# Fitting a nanobody to a bacterial STAS domain

How does a binder grip a surface that offers mostly small or oily side chains, with only scattered charges to steer by? That is the problem at this largely helical site on a STAS domain-containing protein from a Gammaproteobacteria bacterium. Nothing here has been measured: all structures and outcomes are computed predictions.

Target sequence: MSGIDDADCISAMNSQLSEGAVTRAEIVRTGEARYQVSGDLVFATVPALLQKAAPLLAQSRVVTLDLAAVGHCDSAGLALLLEWVATGASVGQRISFLNIPEALVGIARLSNAESLLPTA

Starting nanobody sequence: QVQLVETGGGLVQAGGSLRLSCAASGNIFSIDIMGWFRQAPGKQRELVAAITSGGITIYADSVKGRFTISRDNTKGSVYLQMNSLKPEDTAVYYCAAFEISRTGTLSAYWGRGTQVTVSS

Modelled complex:
Amino acid sequence: MSGIDDADCISAMNSQLSEGAVTRAEIVRTGEARYQVSGDLVFATVPALLQKAAPLLAQSRVVTLDLAAVGHCDSAGLALLLEWVATGASVGQRISFLNIPEALVGIARLSNAESLLPTA
Amino acid sequence: QVQLVETGGGLVQAGGSLRLSCAASGNIFSIDIMGWFRQAPGKQRELVAAITSGGITIYADSVKGRFTISRDNTKGSVYLQMNSLKPEDTAVYYCAAFEISRTGTLSAYWGRGTQVTVSS
Repeated sequence: MSGIDDADCISAMNSQLSEGAVTRAEIVRTGEARYQVSGDLVFATVPALLQKAAPLLAQSRVVTLDLAAVGHCDSAGLALLLEWVATGASVGQRISFLNIPEALVGIARLSNAESLLPTA
Repeated sequence: QVQLVETGGGLVQAGGSLRLSCAASGNIFSIDIMGWFRQAPGKQRELVAAITSGGITIYADSVKGRFTISRDNTKGSVYLQMNSLKPEDTAVYYCAAFEISRTGTLSAYWGRGTQVTVSS
């Protein structure tokens, strides 16, 4: 009784896709245990990227993911990074990131500055 | 360094509720994201819920509407209210904290985990 079937997961995610133009998320190997992630990391693109990346990332105990070519992000992009870290932790794999996009840093640190400075 | 201590796990009947708590200590002001992950036997560790320092929340689809994450930034505490529990929610639940460096890297800190068992 192992986990969720890949086909079932993809089916459910496709029924949740929103309409709109987004850049497909991609992952390619760029070196020994190094991969580049590109495209948008949003709700519509993240589930497919997770499935595509799983067999690639399983090849090493230490993996570096370069995010410099990532475009638009929403909170699904942040969830993706957290899921990758969690997957590695469960099997003793170390997942490292380079060049986390400022959009994701902004989501992680979306400031309460507006609540500290009353607006007129 | 950040240390995380979970409390609140246990045995509960289906349909019941539990509240998990996690206390962070150490360099807690650098933490950008706190969250809860779970791992059932034979499965990968998965994100359940996360909350950023600015209050943005992320939930796994399987728990939306049933679980609520909250955070007390002044105490370095994070909480997970789990309602309408199902046998499928049975897992070890881990508290986690994440720091994003100025160079765009992610550091993860993990608690020891607390068992949640939901009987049918």

Numbering runs sequentially along each chain and follows no antibody scheme. Every substitution is made in the nanobody and compared with the reference, the best design so far.

## Ile56→Leu

Does Ile56→Leu leave the target bound more firmly than the starting design does? Yes, the prediction is a firmer hold.

In CDR2, isoleucine rests against target Ile107 and Leu110, whereas leucine only grazes target Ser75 and Ile107. Moving the side-chain branch away from the backbone may let the loop settle more comfortably, but the lighter contacts do not explain the gain. Leu56 joins the reference.

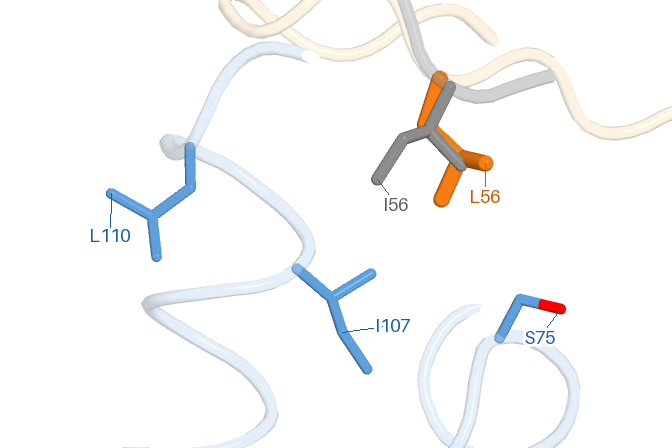
Ile56→Leu beside target Ser75, Ile107 and Leu110, with the old side chain gray, the new one orange and target residues blue. In every panel, a dashed line is a polar contact in that particular model; the text goes by what most predictions agree on, which may be fewer bonds.

## Ser53→Ile

Would the Ser53→Ile variant bind better or worse than the reference? It is predicted to bind far worse.

This CDR2 serine makes two hydrogen bonds to the backbone of target Ala108, one through its own backbone. Isoleucine has no hydroxyl and merely brushes target Ala108 and Arg109. The whole pose shifts, and CDR3 loses both a contact with target Val105 and a backbone bond to target Asn99. The cost may therefore reflect the wider rearrangement. Serine stays.

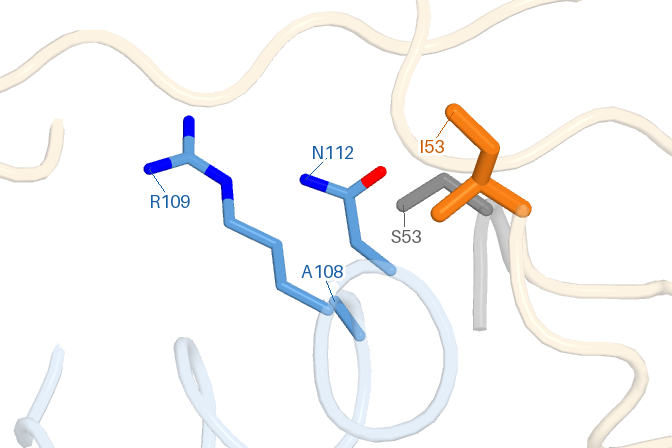
Ser53→Ile near target Ala108, Arg109 and Asn112.

## Gly104→Arg

What should Gly104→Arg do to the strength of binding? It is expected to strengthen it.

The CDR3 glycine already pairs its backbone with those of target Asn99 and Ile100. Arginine keeps that pairing, lays its long side chain against both residues, adds a hydrogen bond to the target's Ile100 backbone and forms a salt bridge with target Glu102. These additions plausibly outweigh the loss of the backbone-to-backbone bond between binder Ser53 and target Ala108. Arg104 is carried forward.

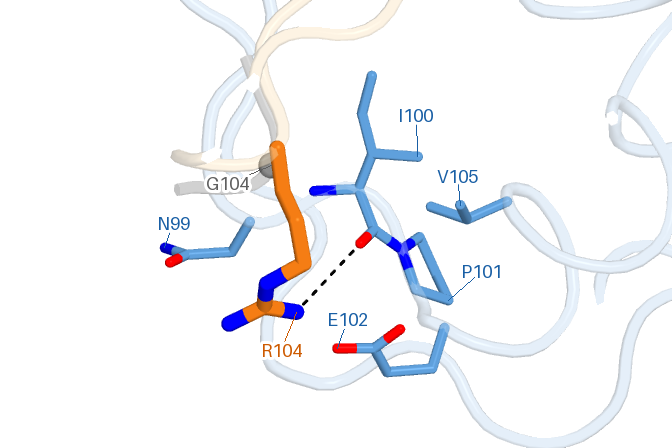
Gly104→Arg with target Asn99, Ile100, Pro101, Glu102 and Val105.

## Ile100→Asp

What verdict does Ile100→Asp earn? A strongly unfavourable one, with predicted binding falling sharply.

The binder's Ile100, in CDR3, leans on target Val105 and shares a backbone hydrogen bond with target Arg109. With aspartate, the complex cannot be placed reliably. A negative charge might seem attractive near an arginine, but stripping water from a carboxylate beside a valine is probably too costly. The reference keeps isoleucine.

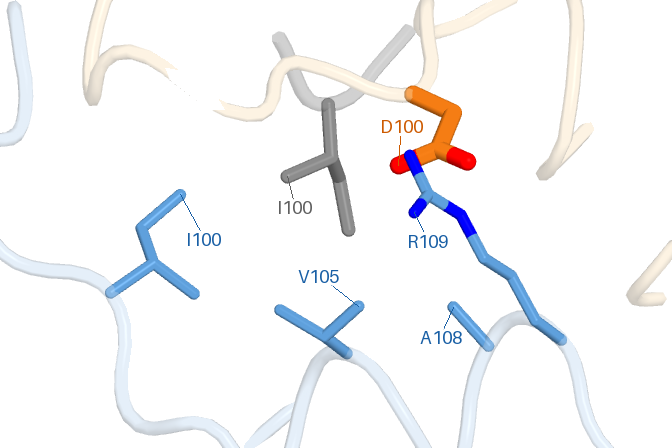
Binder Ile100→Asp, overlaid on the reference pose, with target Ile100, Val105, Ala108 and Arg109.

## Ser53→Ile with Arg104 in place

Is Ser53→Ile a downgrade from the present reference? No, it is essentially a lateral move in predicted binding.

Serine now has just one hydrogen bond to the backbone of target Ala108, and isoleucine trades it for contact with target Arg109. The earlier penalty disappears, perhaps because Arg104 steadies the complex or because serine has less to lose. A substitution's effect can depend on the rest of the binder. The reference is unchanged.

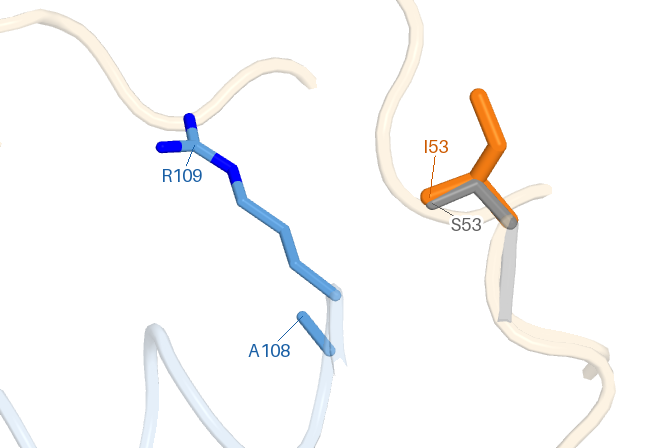
Ser53→Ile in the Arg104 design, beside target Ala108 and Arg109.

## Phe29→Ser

What is the predicted effect of Phe29→Ser on binding? Neutral.

Neither residue makes lasting contact with the target from this CDR1 position. Even swapping a large aromatic ring for a small polar group makes little difference, presumably because it happens outside the interface. Phe29 remains.

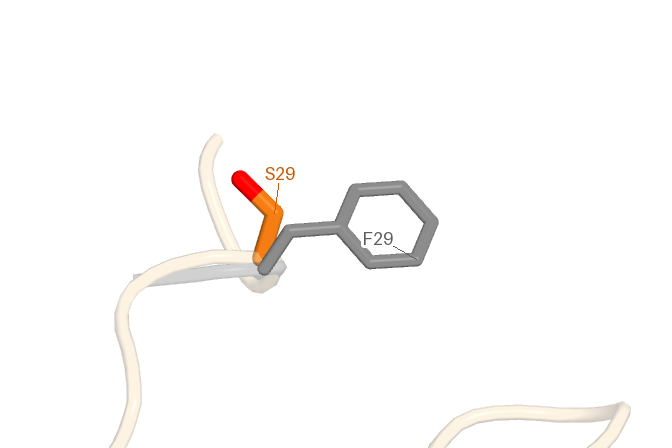
Phe29→Ser, with no target residue close enough to be drawn.

## Thr105→Gly

Does Thr105→Gly hold the target more firmly than the reference does? No, the modelled hold is about as firm.

This CDR3 threonine skims target Phe97, Leu98 and Ile100, and glycine still skims Phe97 and Ile100. Around it, contacts are exchanged. Binder Arg102 gains a salt bridge with target Glu102, and the two chains' Ile100 residues meet, while binder Phe98 lets go of target Val85 and binder Arg104 leaves target Asn99. Gains and losses appear to cancel, and threonine is retained.

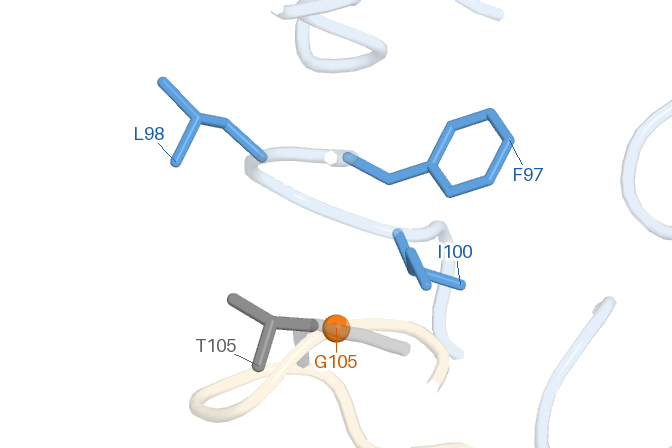
Thr105→Gly next to target Phe97, Leu98 and Ile100.

## Leu56→Pro

Would the Leu56→Pro variant bind better or worse? Worse than the reference, according to the prediction.

Proline replaces leucine's light touch on target Ser75 and Ile107 with closer contact to target Leu110. The original isoleucine also met Leu110 and also trailed leucine, so that contact is evidently no guarantee of a better fit. Proline's ring may additionally restrict the CDR2 backbone. Leucine stays.

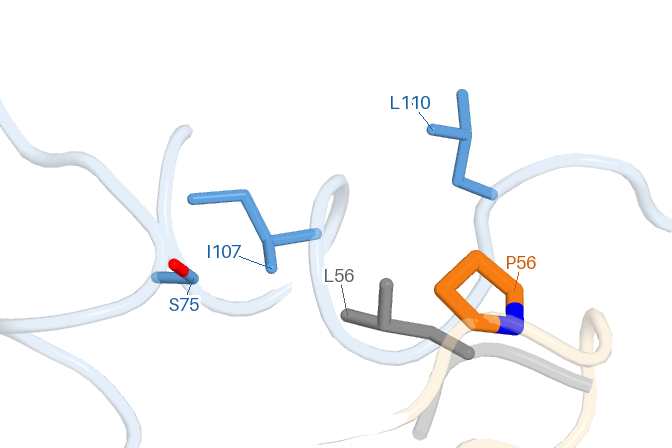
Leu56→Pro among target Ser75, Ile107 and Leu110.

## Gly54→Trp

What would you expect Gly54→Trp to do to binding? The prediction is that it weakens it severely.

This CDR2 glycine lies lightly along the target from Ala108 to Asn112. The tryptophan variant yields no dependable binding arrangement. There is probably no room for an indole ring so near the target, and the loop may also need backbone angles that glycine adopts most easily. Gly54 is kept.

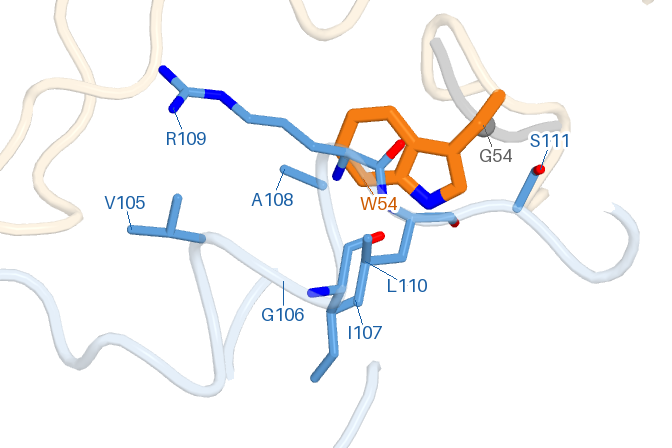
Gly54→Trp, overlaid on the reference pose, against target residues Val105 through Ser111.

## Thr105→Val

How does Thr105→Val fare? Very unfavourably, as computed binding drops steeply.

Valine has almost threonine's shape, with a methyl replacing the hydroxyl, yet the model no longer settles on a pose. Threonine's faint contacts with target Phe97, Leu98 and Ile100 do not explain this. Since glycine is tolerated, the hydroxyl itself cannot be essential; a wholly nonpolar branched side chain may disturb the loop. Threonine remains.

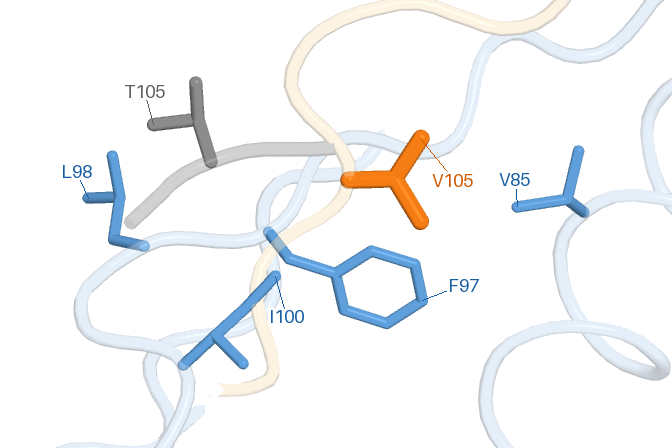
Thr105→Val, overlaid on the reference pose, with target Val85, Phe97, Leu98 and Ile100.

## Ile100→Asn

Should Ile100→Asn be considered a downgrade? Yes, a large one in the prediction.

Asparagine resembles aspartate without the charge, and it too leaves the complex without a reliable pose. Charge alone therefore seems an insufficient explanation for the aspartate result. Both substitutions put a polar group where isoleucine meets target Val105, suggesting that this spot needs a hydrophobic side chain. Isoleucine stays.

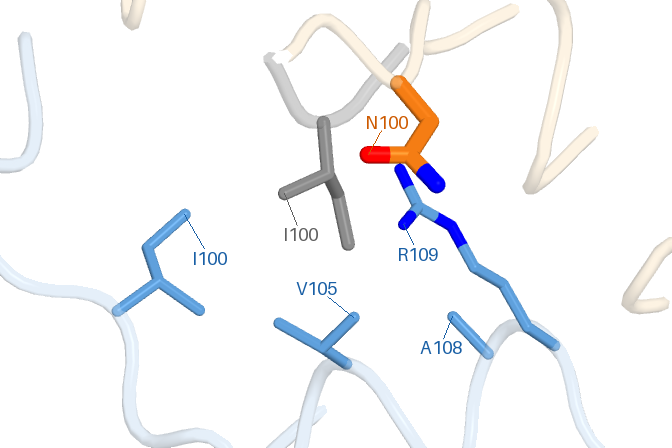
Binder Ile100→Asn, overlaid on the reference pose, with target Ile100, Val105, Ala108 and Arg109.

## Ala108→Phe

What is the computed effect of Ala108→Phe on binding? Positive.

The binder's Ala108, in CDR3, only just reaches target Val85. Phenylalanine sits against both that helix residue and Ile95 on a target strand, apparently filling a hydrophobic space that a methyl group leaves open. The framework also engages further: binder Gln44 meets target Ser90, while binder Arg45 gains contact with target Ala89 and a backbone hydrogen bond with Ser90. Phe108 enters the reference.

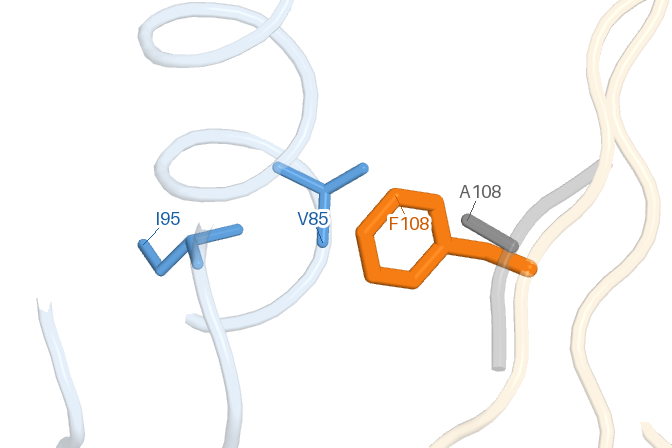
Binder Ala108→Phe beside target Val85 and Ile95.

## Arg104→Asp

Does Arg104→Asp leave the target bound more firmly? No, far less firmly by the model's estimate.

In this reference, arginine lies against target Asn99 and Ile100 and bonds to their backbones, although its salt bridge is no longer evident. With aspartate, no trustworthy pose emerges. Glycine supports the backbone pairing, so losing arginine's length is unlikely to be the whole story. A negative charge near target Glu102 is a plausible added liability. Arginine is retained.

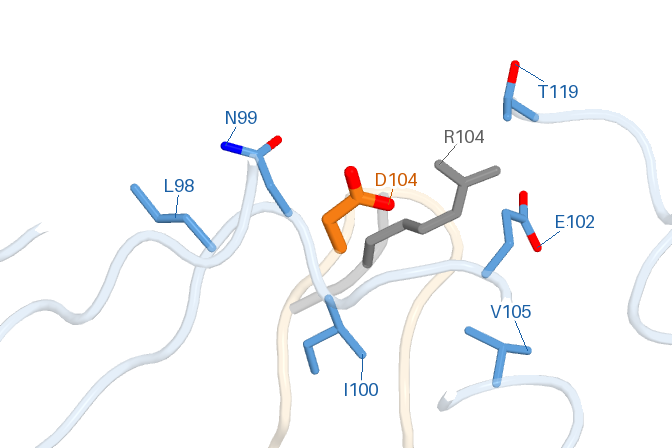
Arg104→Asp, overlaid on the reference pose, with target Leu98, Asn99, Ile100, Glu102, Val105 and Thr119.

## Asp32→Thr

Would the Asp32→Thr variant bind better or worse than the reference? Much worse, as modelled.

The CDR1 aspartate forms a salt bridge with target Arg109. Threonine touches target Ala108 and Arg109 but offers no countercharge. Elsewhere, binder Leu47 loses contact with target Leu82, and binder Ile100 with target Val105. The charge pair thus seems to help hold the hydrophobic surfaces in register. Asp32 stays.

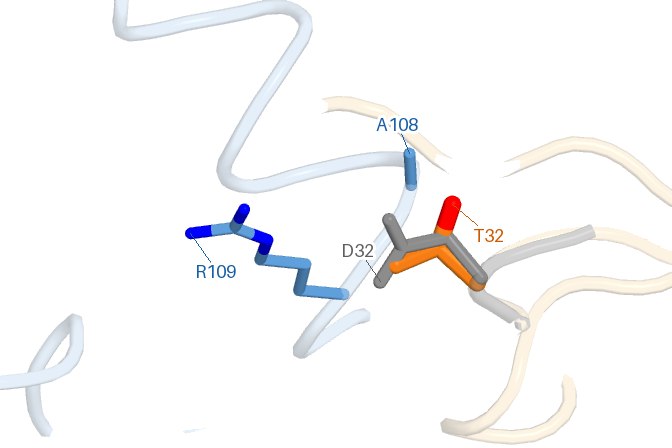
Asp32→Thr beside target Ala108 and Arg109.

## Ser53→Ile with Arg104 and Phe108 in place

What should Ser53→Ile do to binding now? Probably very little, the prediction says.

In this reference, serine only brushes target Ala108 and Arg109, so there is no steady hydrogen bond to sacrifice. Isoleucine again rests against Arg109, with no evident reward. Serine is kept.

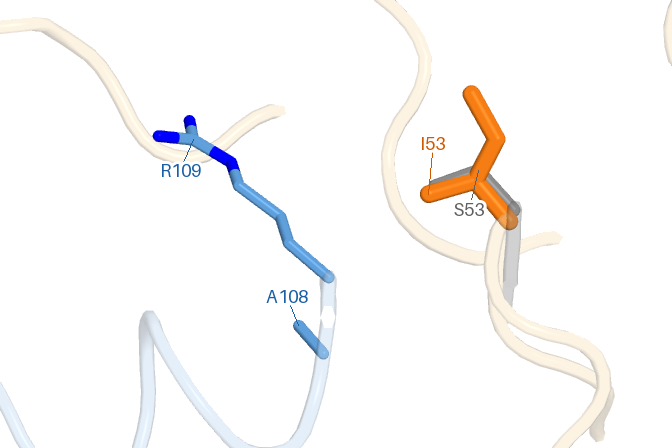
Ser53→Ile in the Phe108 design, near target Ala108 and Arg109.

## Ser53→Gln

What verdict does Ser53→Gln receive? A neutral one, with predicted binding flat.

Glutamine restores the backbone-to-backbone hydrogen bond with target Ala108 in place of serine's glancing contacts. That bond does not use the side-chain amide, and it brings no overall gain. In this setting, position 53 appears to accept polar and nonpolar residues alike. The reference is unchanged.

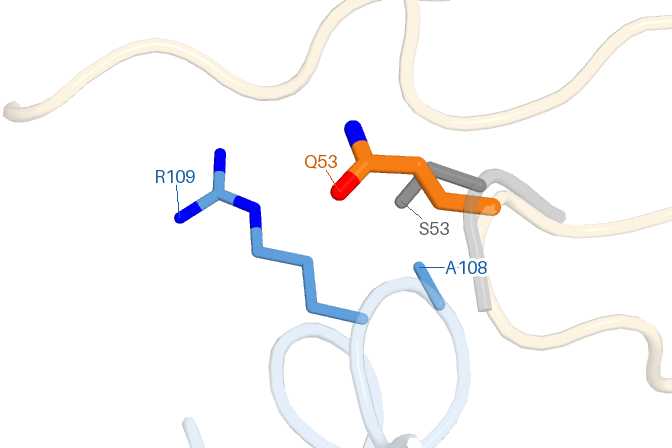
Ser53→Gln next to target Ala108 and Arg109.

## The resulting design

The best design carries Ile56→Leu/Gly104→Arg/Ala108→Phe. It is predicted to bind far better than the starting nanobody, with a confidently modelled interface.

Final nanobody sequence: QVQLVETGGGLVQAGGSLRLSCAASGNIFSIDIMGWFRQAPGKQRELVAAITSGGLTIYADSVKGRFTISRDNTKGSVYLQMNSLKPEDTAVYYCAAFEISRTRTLSFYWGRGTQVTVSS

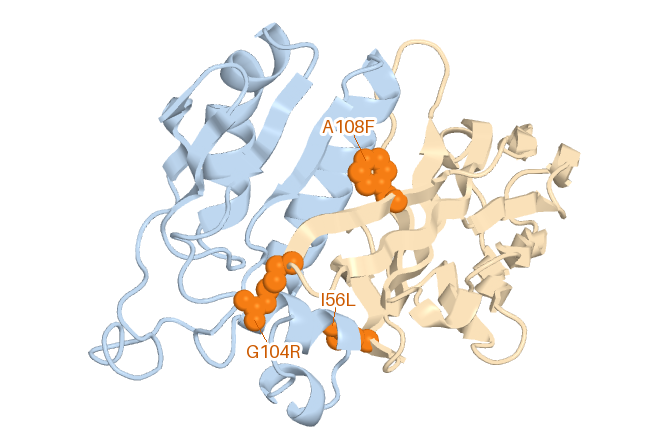
The whole final complex, with the target pale blue, the binder pale orange and side chains that differ from the start shown as orange spheres.

## What this target wants from a binder

The predictions favour broad hydrophobic coverage of the target helix from Ser75 to Ser90. Binder Ile33, Phe37, Leu47, Ile58, Phe98 and Trp110 supply much of it, though none is varied here. Phenylalanine at binder position 108 extends that coverage to target Ile95.

They also favour a hydrophobic residue at binder position 100 against target Val105, aspartate at 32 opposite target Arg109, and arginine at 104 along target Asn99 and Ile100. Leucine is the best of the residues tried at 56. Position 29 tolerates serine, and 53 tolerates change once Arg104 is present.

The models argue against aspartate or asparagine at binder position 100, a negative charge at 104, loss of the charge at 32, bulk at 54, proline at 56 and valine at 105.